Target, a DUF1871 family protein from Sphingomonas: MIPKLEAIKHLFLHEWDPIGVVEFPEAADEYDSYALRVFTALHSGATEQDIADYLTWLELDHMGLSVSSGRSEAIACKVIEIHASVPSA

Starting antibody Fv: VH: EVQLEQSGAELMKPGASVKISCKATGYTFRMNVMEWIKQRPGHSLEWIGEINLFFNVTYYNEKVKGKVTFTADASSNTAYMQLSSLTSEDSAVYYCARDSGLTDYWGQGTTLTVSS VL: DIELTQSPATLSVTPGDSVSLSCRASQSVRHRLHWYQQKSHESPRLLIKYASTLVSGIPSRFSGSGSGTDFTLSINSVETEDFGVYFCQQDKPIRITFGGGTKLDIK

The site was a largely helical surface of the target, combining a hydrophobic patch (Ala41, Ile51, Tyr54, Trp57) with charged residues such as Arg37. Antibody residues carry the prefix H: (heavy) or L: (light), target residues have none, and numbering runs sequentially along each chain. All structures and binding effects described here were computed, and none was measured.

In the starting model, H:Phe54 and H:Phe55 of CDR-H2 lay against the hydrophobic patch, while H:Thr28 and H:Met31 of CDR-H1 met Trp57. Arg37 formed salt bridges with H:Glu35, H:Glu50 and H:Asp99, and the light chain reached Pro25, Asp32 and Leu36. This was the first working design, the reference that a variant had to surpass for its replacements to be kept.

Round 1 combined H:V33R/D99G with L:R30K, and predicted affinity decreased sharply. H:Val33 had rested against Arg37, and H:Asp99 in CDR-H3 had paired with its charge. Adding a positive side chain there while removing a negative one probably made the surroundings of Arg37 unfavorable. In CDR-L1, L:Arg30 had donated a hydrogen bond to the Pro25 backbone. The variant could not be placed reliably, so its own contacts were unknown.

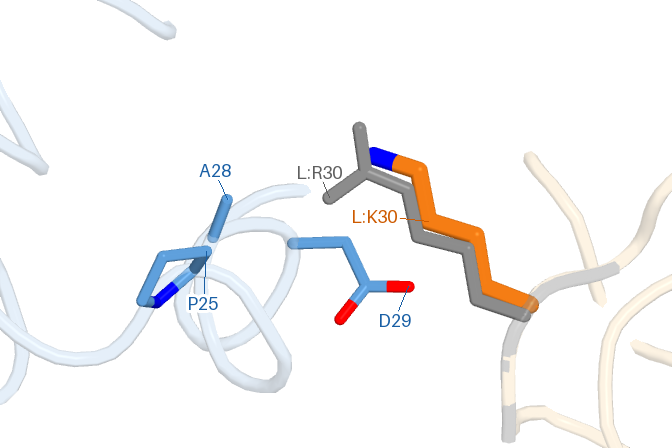
L:R30K near Pro25, Ala28 and Asp29, with the variant overlaid on the earlier pose; in the close-ups, old side chains are gray, new ones orange and target residues blue. Here and below, any dashes link polar atoms that lie close in one sampled model; the description keeps to bonds found in a majority of the models.

In round 2, H:M31V/F54L with L:R30E/P93N came out far behind in the prediction. H:Met31 had contacted Trp57, H:Phe54 had covered Asp53 and Tyr54, and L:Pro93 in CDR-L3 had touched Asp32. Reversing the charge at L:30 may have been costly beside the acidic Asp29, but without a dependable pose the replacements could not be assessed separately.

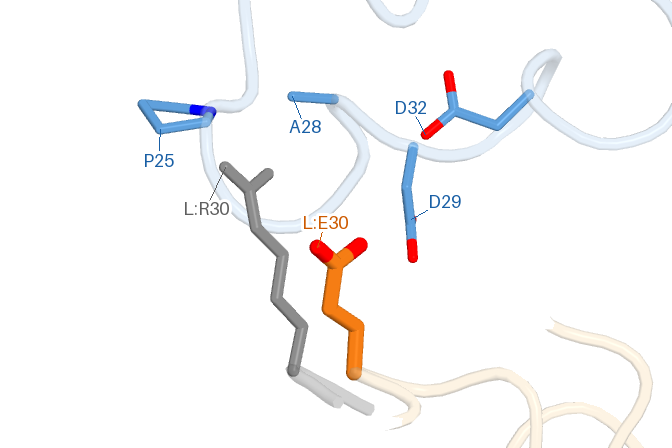
L:R30E with target Pro25, Ala28, Asp29 and Asp32.

Round 3 introduced H:F54A/F55Y/S100G and L:I94L, with a large decrease in predicted affinity. H:Phe55 had nestled among Ala41, Ala46, Asp50, Ile51 and Tyr54, where an added hydroxyl might have lacked room, and alanine at H:54 removed most of a hydrophobic side chain. H:Ser100 had only grazed His62, while L:Ile94 had leaned on Leu36. No clear binding mode emerged.

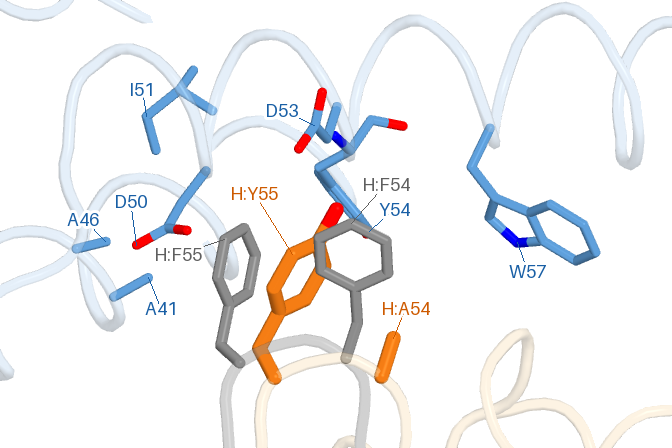
H:F54A/F55Y overlaid on the earlier pose, near Ala41, Ile51, Tyr54 and Trp57.

The pair H:T28I/F54N, in round 4, fell well behind in the prediction and left the pose uncertain. H:Thr28 had lain against Trp57, a contact that isoleucine could in principle maintain. The likelier liability was the small, polar asparagine, a poor substitute for phenylalanine against the Tyr54 ring, although neither replacement was tested alone.

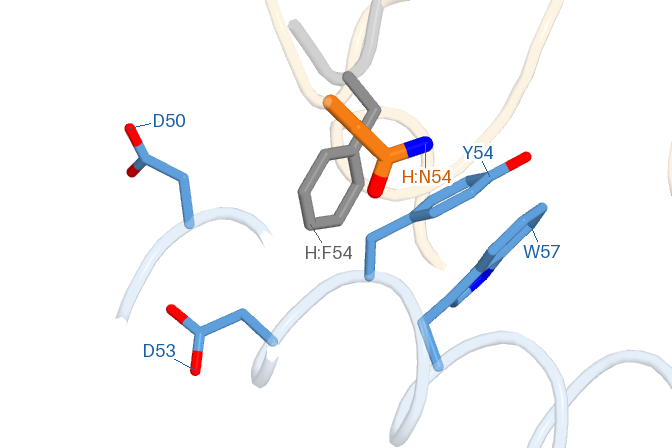
H:F54N beside Asp50, Asp53, Tyr54 and Trp57.

With H:M31W/E35Q/F54K in round 5, predicted affinity dropped steeply. These replacements put a bulky ring where methionine had met Trp57, neutralized a salt-bridge partner of Arg37, and brought a charge to the contact with Tyr54. Lysine might have paired with nearby Asp53, but the model settled on no arrangement that could show this.

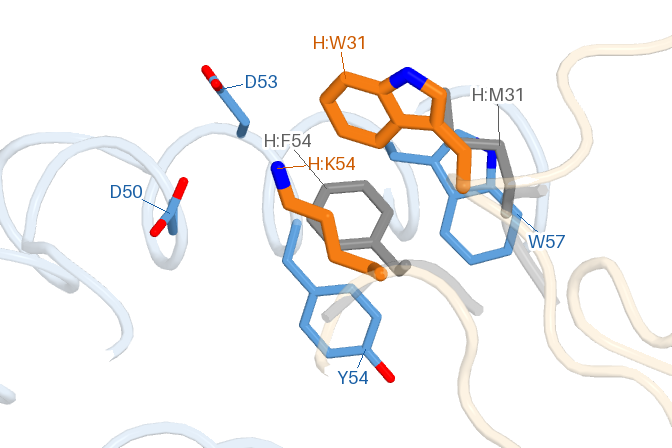
H:M31W/F54K with Asp50, Asp53, Tyr54 and Trp57.

Round 6 paired H:F54A with L:R30S, and predicted affinity decreased. Alanine offered little surface to Asp53 and Tyr54, and serine was probably too short to reach the Pro25 backbone as arginine had. The pose was again unresolved, and the starting sequence remained the working design.

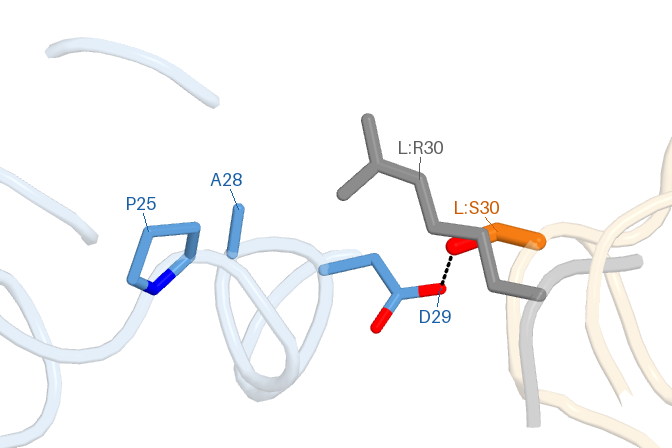
L:R30S near Pro25, Ala28 and Asp29.

In round 7, the CDR-H3 replacements H:S100A/G101N came out ahead in the prediction. H:Gly101 had made no consistent contact, whereas the new asparagine hydrogen-bonded to Ser33. H:Ala100 only brushed His62, as serine had, and the unchanged H:Asn32 gained a hydrogen bond to that histidine. The benefit plausibly came from adding polar contacts while leaving the hydrophobic ones intact. Both replacements entered the working design.

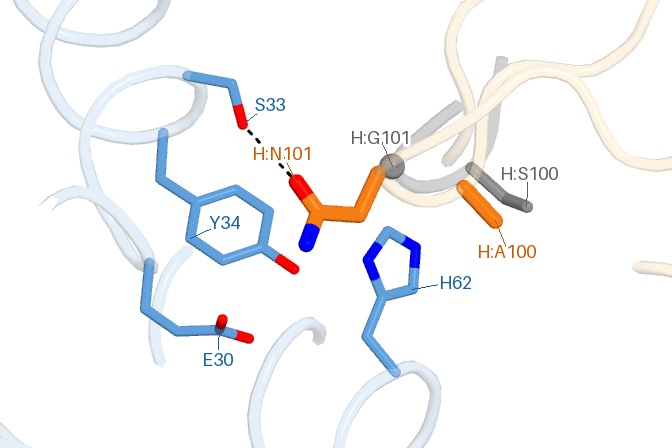
H:S100A/G101N with Glu30, Ser33, Tyr34 and His62.

Round 8 applied H:M31Y/F55L/N101G and L:P93G, and predicted affinity decreased greatly. Returning H:101 to glycine removed the side chain that had bonded to Ser33. Glycine at L:93 may also have loosened a loop whose proline had lain against Asp32 and Ser33. How tyrosine fitted at Trp57, or leucine in the pocket by Ile51, could not be read from the unreliable pose.

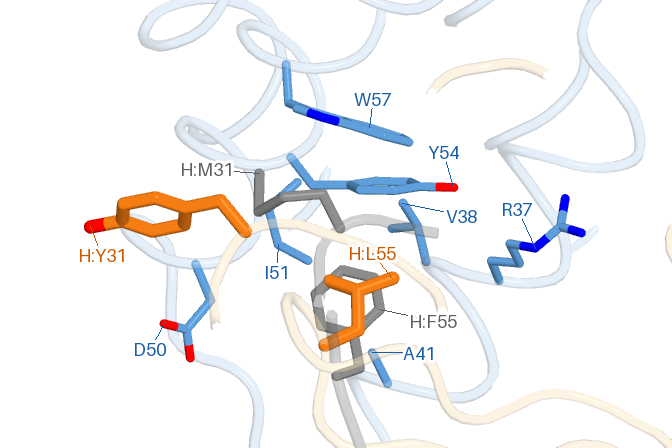
H:M31Y/F55L near Arg37, Ala41, Ile51, Tyr54 and Trp57.

H:F55Y/A100Q/N101V with L:P93L, the variant of round 9, finished far behind in the prediction. Valine could not supply the side-chain hydrogen bond to Ser33, and tyrosine again added a hydroxyl in a mostly nonpolar pocket. Larger residues also replaced the alanine near His62 and the proline on Asp32 and Ser33. The model found no convincing placement.

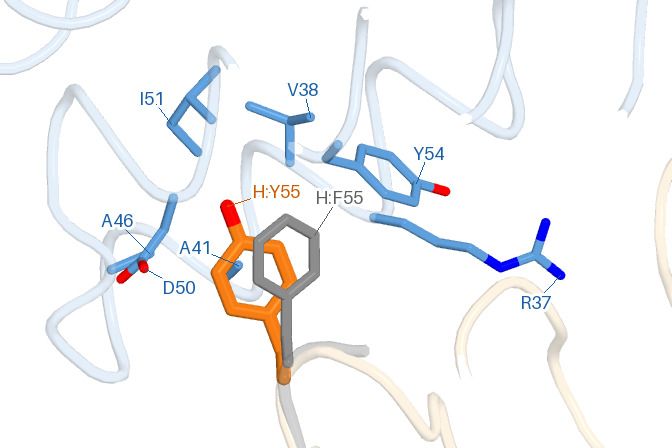
H:F55Y overlaid on the earlier pose, among Ala41, Ala46, Ile51 and Tyr54.

Round 10 tested H:F55L/V57Y/D99T with L:I94L, and predicted affinity fell substantially. Threonine removed the charge that had paired with Arg37, and tyrosine may have been too large where H:Val57 had sat on Thr40. The two leucines preserved hydrophobic character in the pocket and at Leu36, but with no trustworthy pose their contributions were unknown.

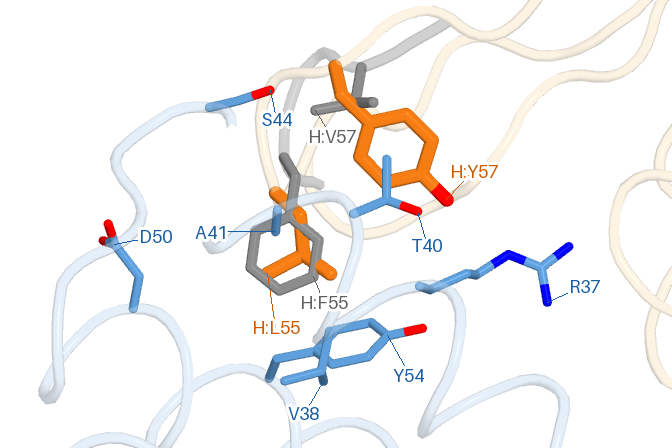
H:F55L/V57Y with Arg37, Thr40, Ala41, Ser44 and Tyr54.

In round 11, H:D99E with L:R32H came out behind in the prediction. Glutamate kept the salt bridge to Arg37, and in CDR-L1 the histidine hydrogen-bonded to Asp29, which arginine had simply lain against. However, the bonds from H:Asn32 to His62 and from H:Asn101 to Ser33 both disappeared. The cost therefore seemed to lie in disturbed neighboring contacts, and the round 7 design was retained.

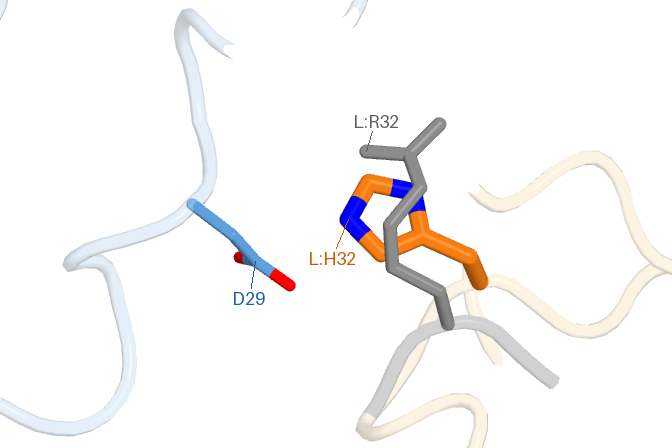
L:R32H beside target Asp29.

For round 12, H:F55W/N101Q was joined with L:R30N/I94L, giving a large decrease in predicted affinity and no well-defined complex. Tryptophan may have overfilled the space between Ala41 and Tyr54. The other replacements altered the reach of the side chains bonded to Ser33 and Pro25, and the shape of the one on Leu36.

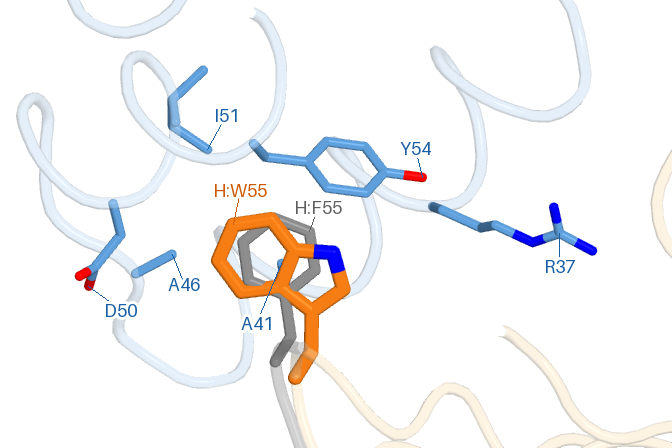
H:F55W among Arg37, Ala41, Ala46, Ile51 and Tyr54.

Round 13 was confined to the light chain, and L:R32K/I94V came out far behind in the prediction. Lysine preserved the positive charge near Asp29, while valine shortened the side chain on Leu36 by one carbon. The pose became uncertain, and the former contacts did not readily explain so large an effect from such conservative replacements.

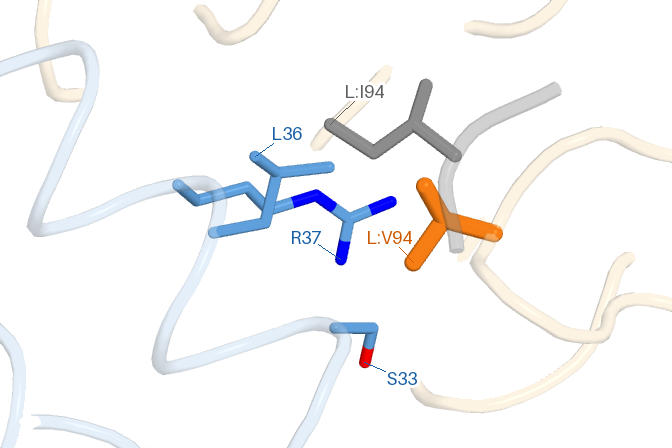
L:I94V with Ser33, Leu36 and Arg37.

Predicted affinity decreased markedly with H:F55Y/D99Y/N101A in round 14. The replacements removed the side chains that had bonded to Arg37 and Ser33 and returned tyrosine to the pocket by Ile51. No reliable pose was obtained. Each variant carrying H:Tyr55 had fared poorly, though always alongside other replacements.

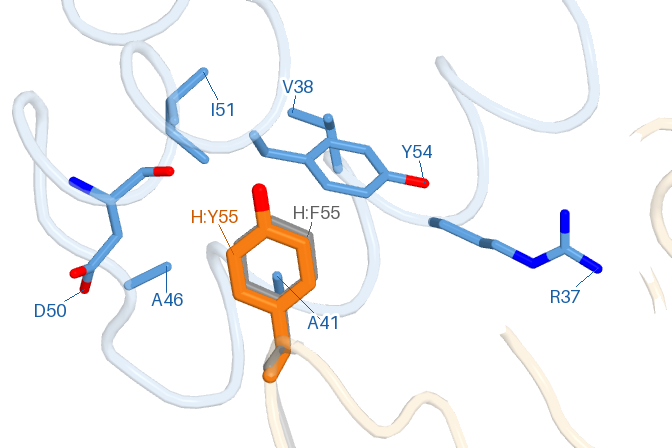
H:F55Y overlaid on the earlier pose, near Arg37, Val38, Ala41, Ile51 and Tyr54.

Round 15 combined H:N52H with L:P93S and landed far behind in the prediction. H:Asn52 in CDR-H2 had been only marginally in contact with Arg37 and Tyr54, so histidine may have crowded them or altered the loop. Serine removed the rigid proline ring that had met Asp32 and Ser33. The ill-defined pose did not distinguish these possibilities.

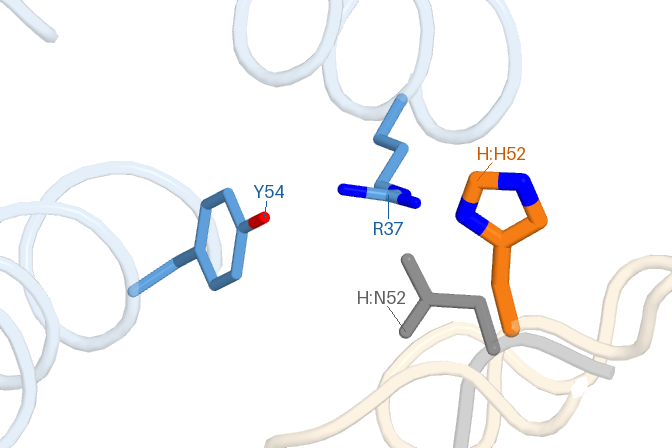
H:N52H with Arg37 and Tyr54.

In round 16, H:F54K/N101Q produced a steep decrease in predicted affinity, again without a credible pose. Lysine replaced the hydrophobic ring on Asp53 and Tyr54, while glutamine lengthened the amide side chain that had reached Ser33. Both had appeared in earlier discarded variants, but neither had been isolated.

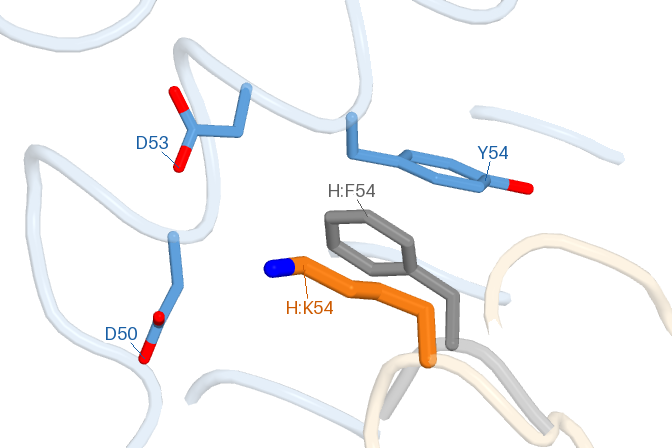
H:F54K beside Asp50, Asp53 and Tyr54.

Round 17 introduced H:F54I/F55L/D99E, and predicted affinity increased greatly. The antibody shifted on the target. H:Ile54 kept the contacts with Asp53 and Tyr54 and added Trp57. H:Leu55 gave up Ala46 but reached Arg37 and Val38, while retaining Ala41, Asp50, Ile51 and Tyr54. H:Glu99 no longer paired with Arg37 and instead lay against His62, hydrogen-bonding to it.

Unchanged residues also found new partners: H:Val33 moved from Arg37 to Trp57, H:Met31 gained Asp53, and H:Val57 gained Ala41. The H:Glu35 salt bridge to Arg37 and the H:Asn32 bond to His62 were lost. The smaller, branched side chains may have let CDR-H2 settle more closely against the helices. Because H:F55L and H:D99E had each appeared in variants with lower predicted affinity, the gain was attributable only to the combination, which became the working design.

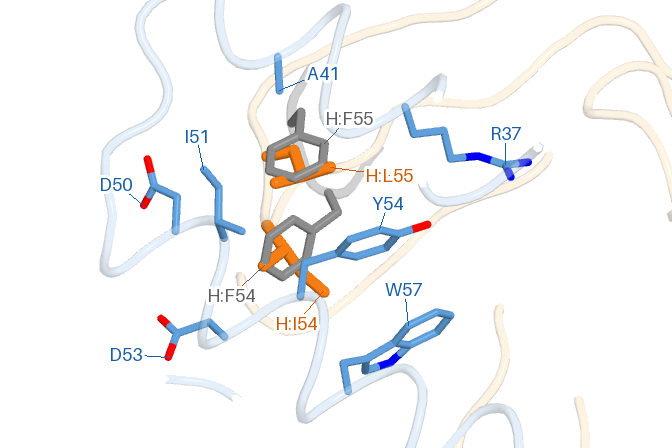
H:F54I/F55L with Arg37, Ala41, Ile51, Asp53, Tyr54 and Trp57.

In round 18, H:M31K/V57I with L:R32H/V55I came out ahead in the prediction. H:Ile57 extended the valine's contacts with Thr40 and Ala41 to Arg37. H:Lys31 only skimmed Trp57, giving up methionine's closer contact with it and with Asp53, but H:Asn32 now rested on Trp57 and H:Arg30 formed a salt bridge with Asp61.

In the shifted pose, L:Arg32 had formed a salt bridge and a backbone hydrogen bond with Glu30, and had also bonded to Tyr34. Histidine made only a hydrogen bond to Glu30. L:Tyr50 lost a hydrogen bond to His62, although it was modelled bonding to that residue's backbone, and L:55 in CDR-L2 had no persistent contact before or after. The heavy-chain gains may have outweighed these losses, and all the replacements were kept.

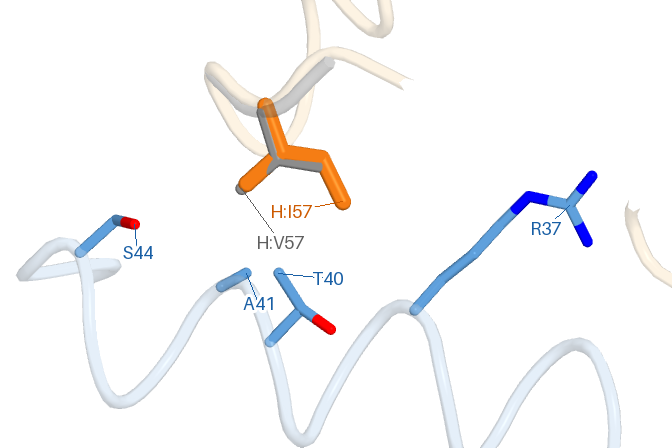
H:V57I with Arg37, Thr40, Ala41 and Ser44.

The round 18 variant was the best overall, with a confidently modelled interface and a predicted affinity far above that of the starting design. It carried H:M31K/F54I/F55L/V57I/D99E/S100A/G101N and L:R32H/V55I.

Final design: VH: EVQLEQSGAELMKPGASVKISCKATGYTFRKNVMEWIKQRPGHSLEWIGEINLILNITYYNEKVKGKVTFTADASSNTAYMQLSSLTSEDSAVYYCAREANLTDYWGQGTTLTVSS VL: DIELTQSPATLSVTPGDSVSLSCRASQSVRHHLHWYQQKSHESPRLLIKYASTLISGIPSRFSGSGSGTDFTLSINSVETEDFGVYFCQQDKPIRITFGGGTKLDIK

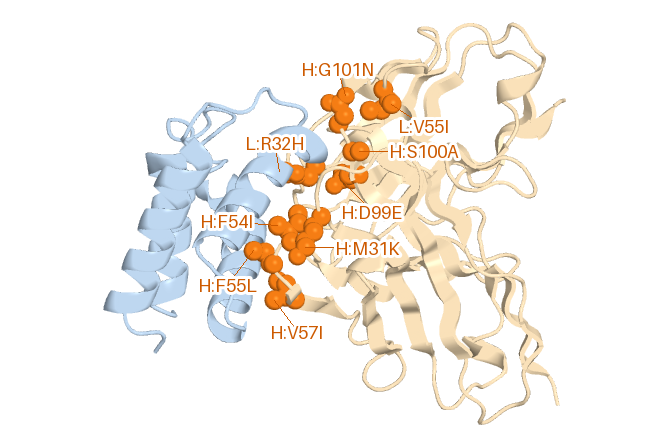
The whole final complex, with the target pale blue, the antibody pale orange and side chains that differ from the start shown as orange spheres.

Taken together, the predictions favored branched aliphatic side chains in CDR-H2, with H:Ile54, H:Leu55 and H:Ile57 covering the helical surface from Arg37 to Trp57. H:Asn32 and H:Val33 added contact with Trp57, and H:Tyr59 hydrogen-bonded to Thr40. Arg37 retained an acidic partner in H:Glu50, although its other starting salt bridges proved dispensable in the shifted pose.

Around this core, the predictions favored complementary polar groups. H:Glu99 bonded to His62 and H:Arg30 paired with Asp61, which also bonded to the backbone of H:Asn101 and H:Leu102. L:Lys49 and L:Tyr50 engaged the His62 backbone. The acidic Asp29 and Glu30 suited basic or hydrogen-bonding residues, supplied by L:Arg30, L:His31, L:His32 and L:Lys92, while L:Ile94 provided a hydrophobic contact at Leu36.

The predictions disfavored variants with very small, polar or charged residues at H:54, larger aromatics at H:55 or H:57, an uncharged residue at H:99, or replacements of L:Arg30, L:Pro93, L:Ile94 or H:Asn101. Since no replacement was tested alone, these patterns were tentative. Side-chain class was also an incomplete guide: H:Leu54 appeared only in a discarded variant, and H:Leu55, H:Glu99 and L:His32 were each favored in one combination and disfavored in another.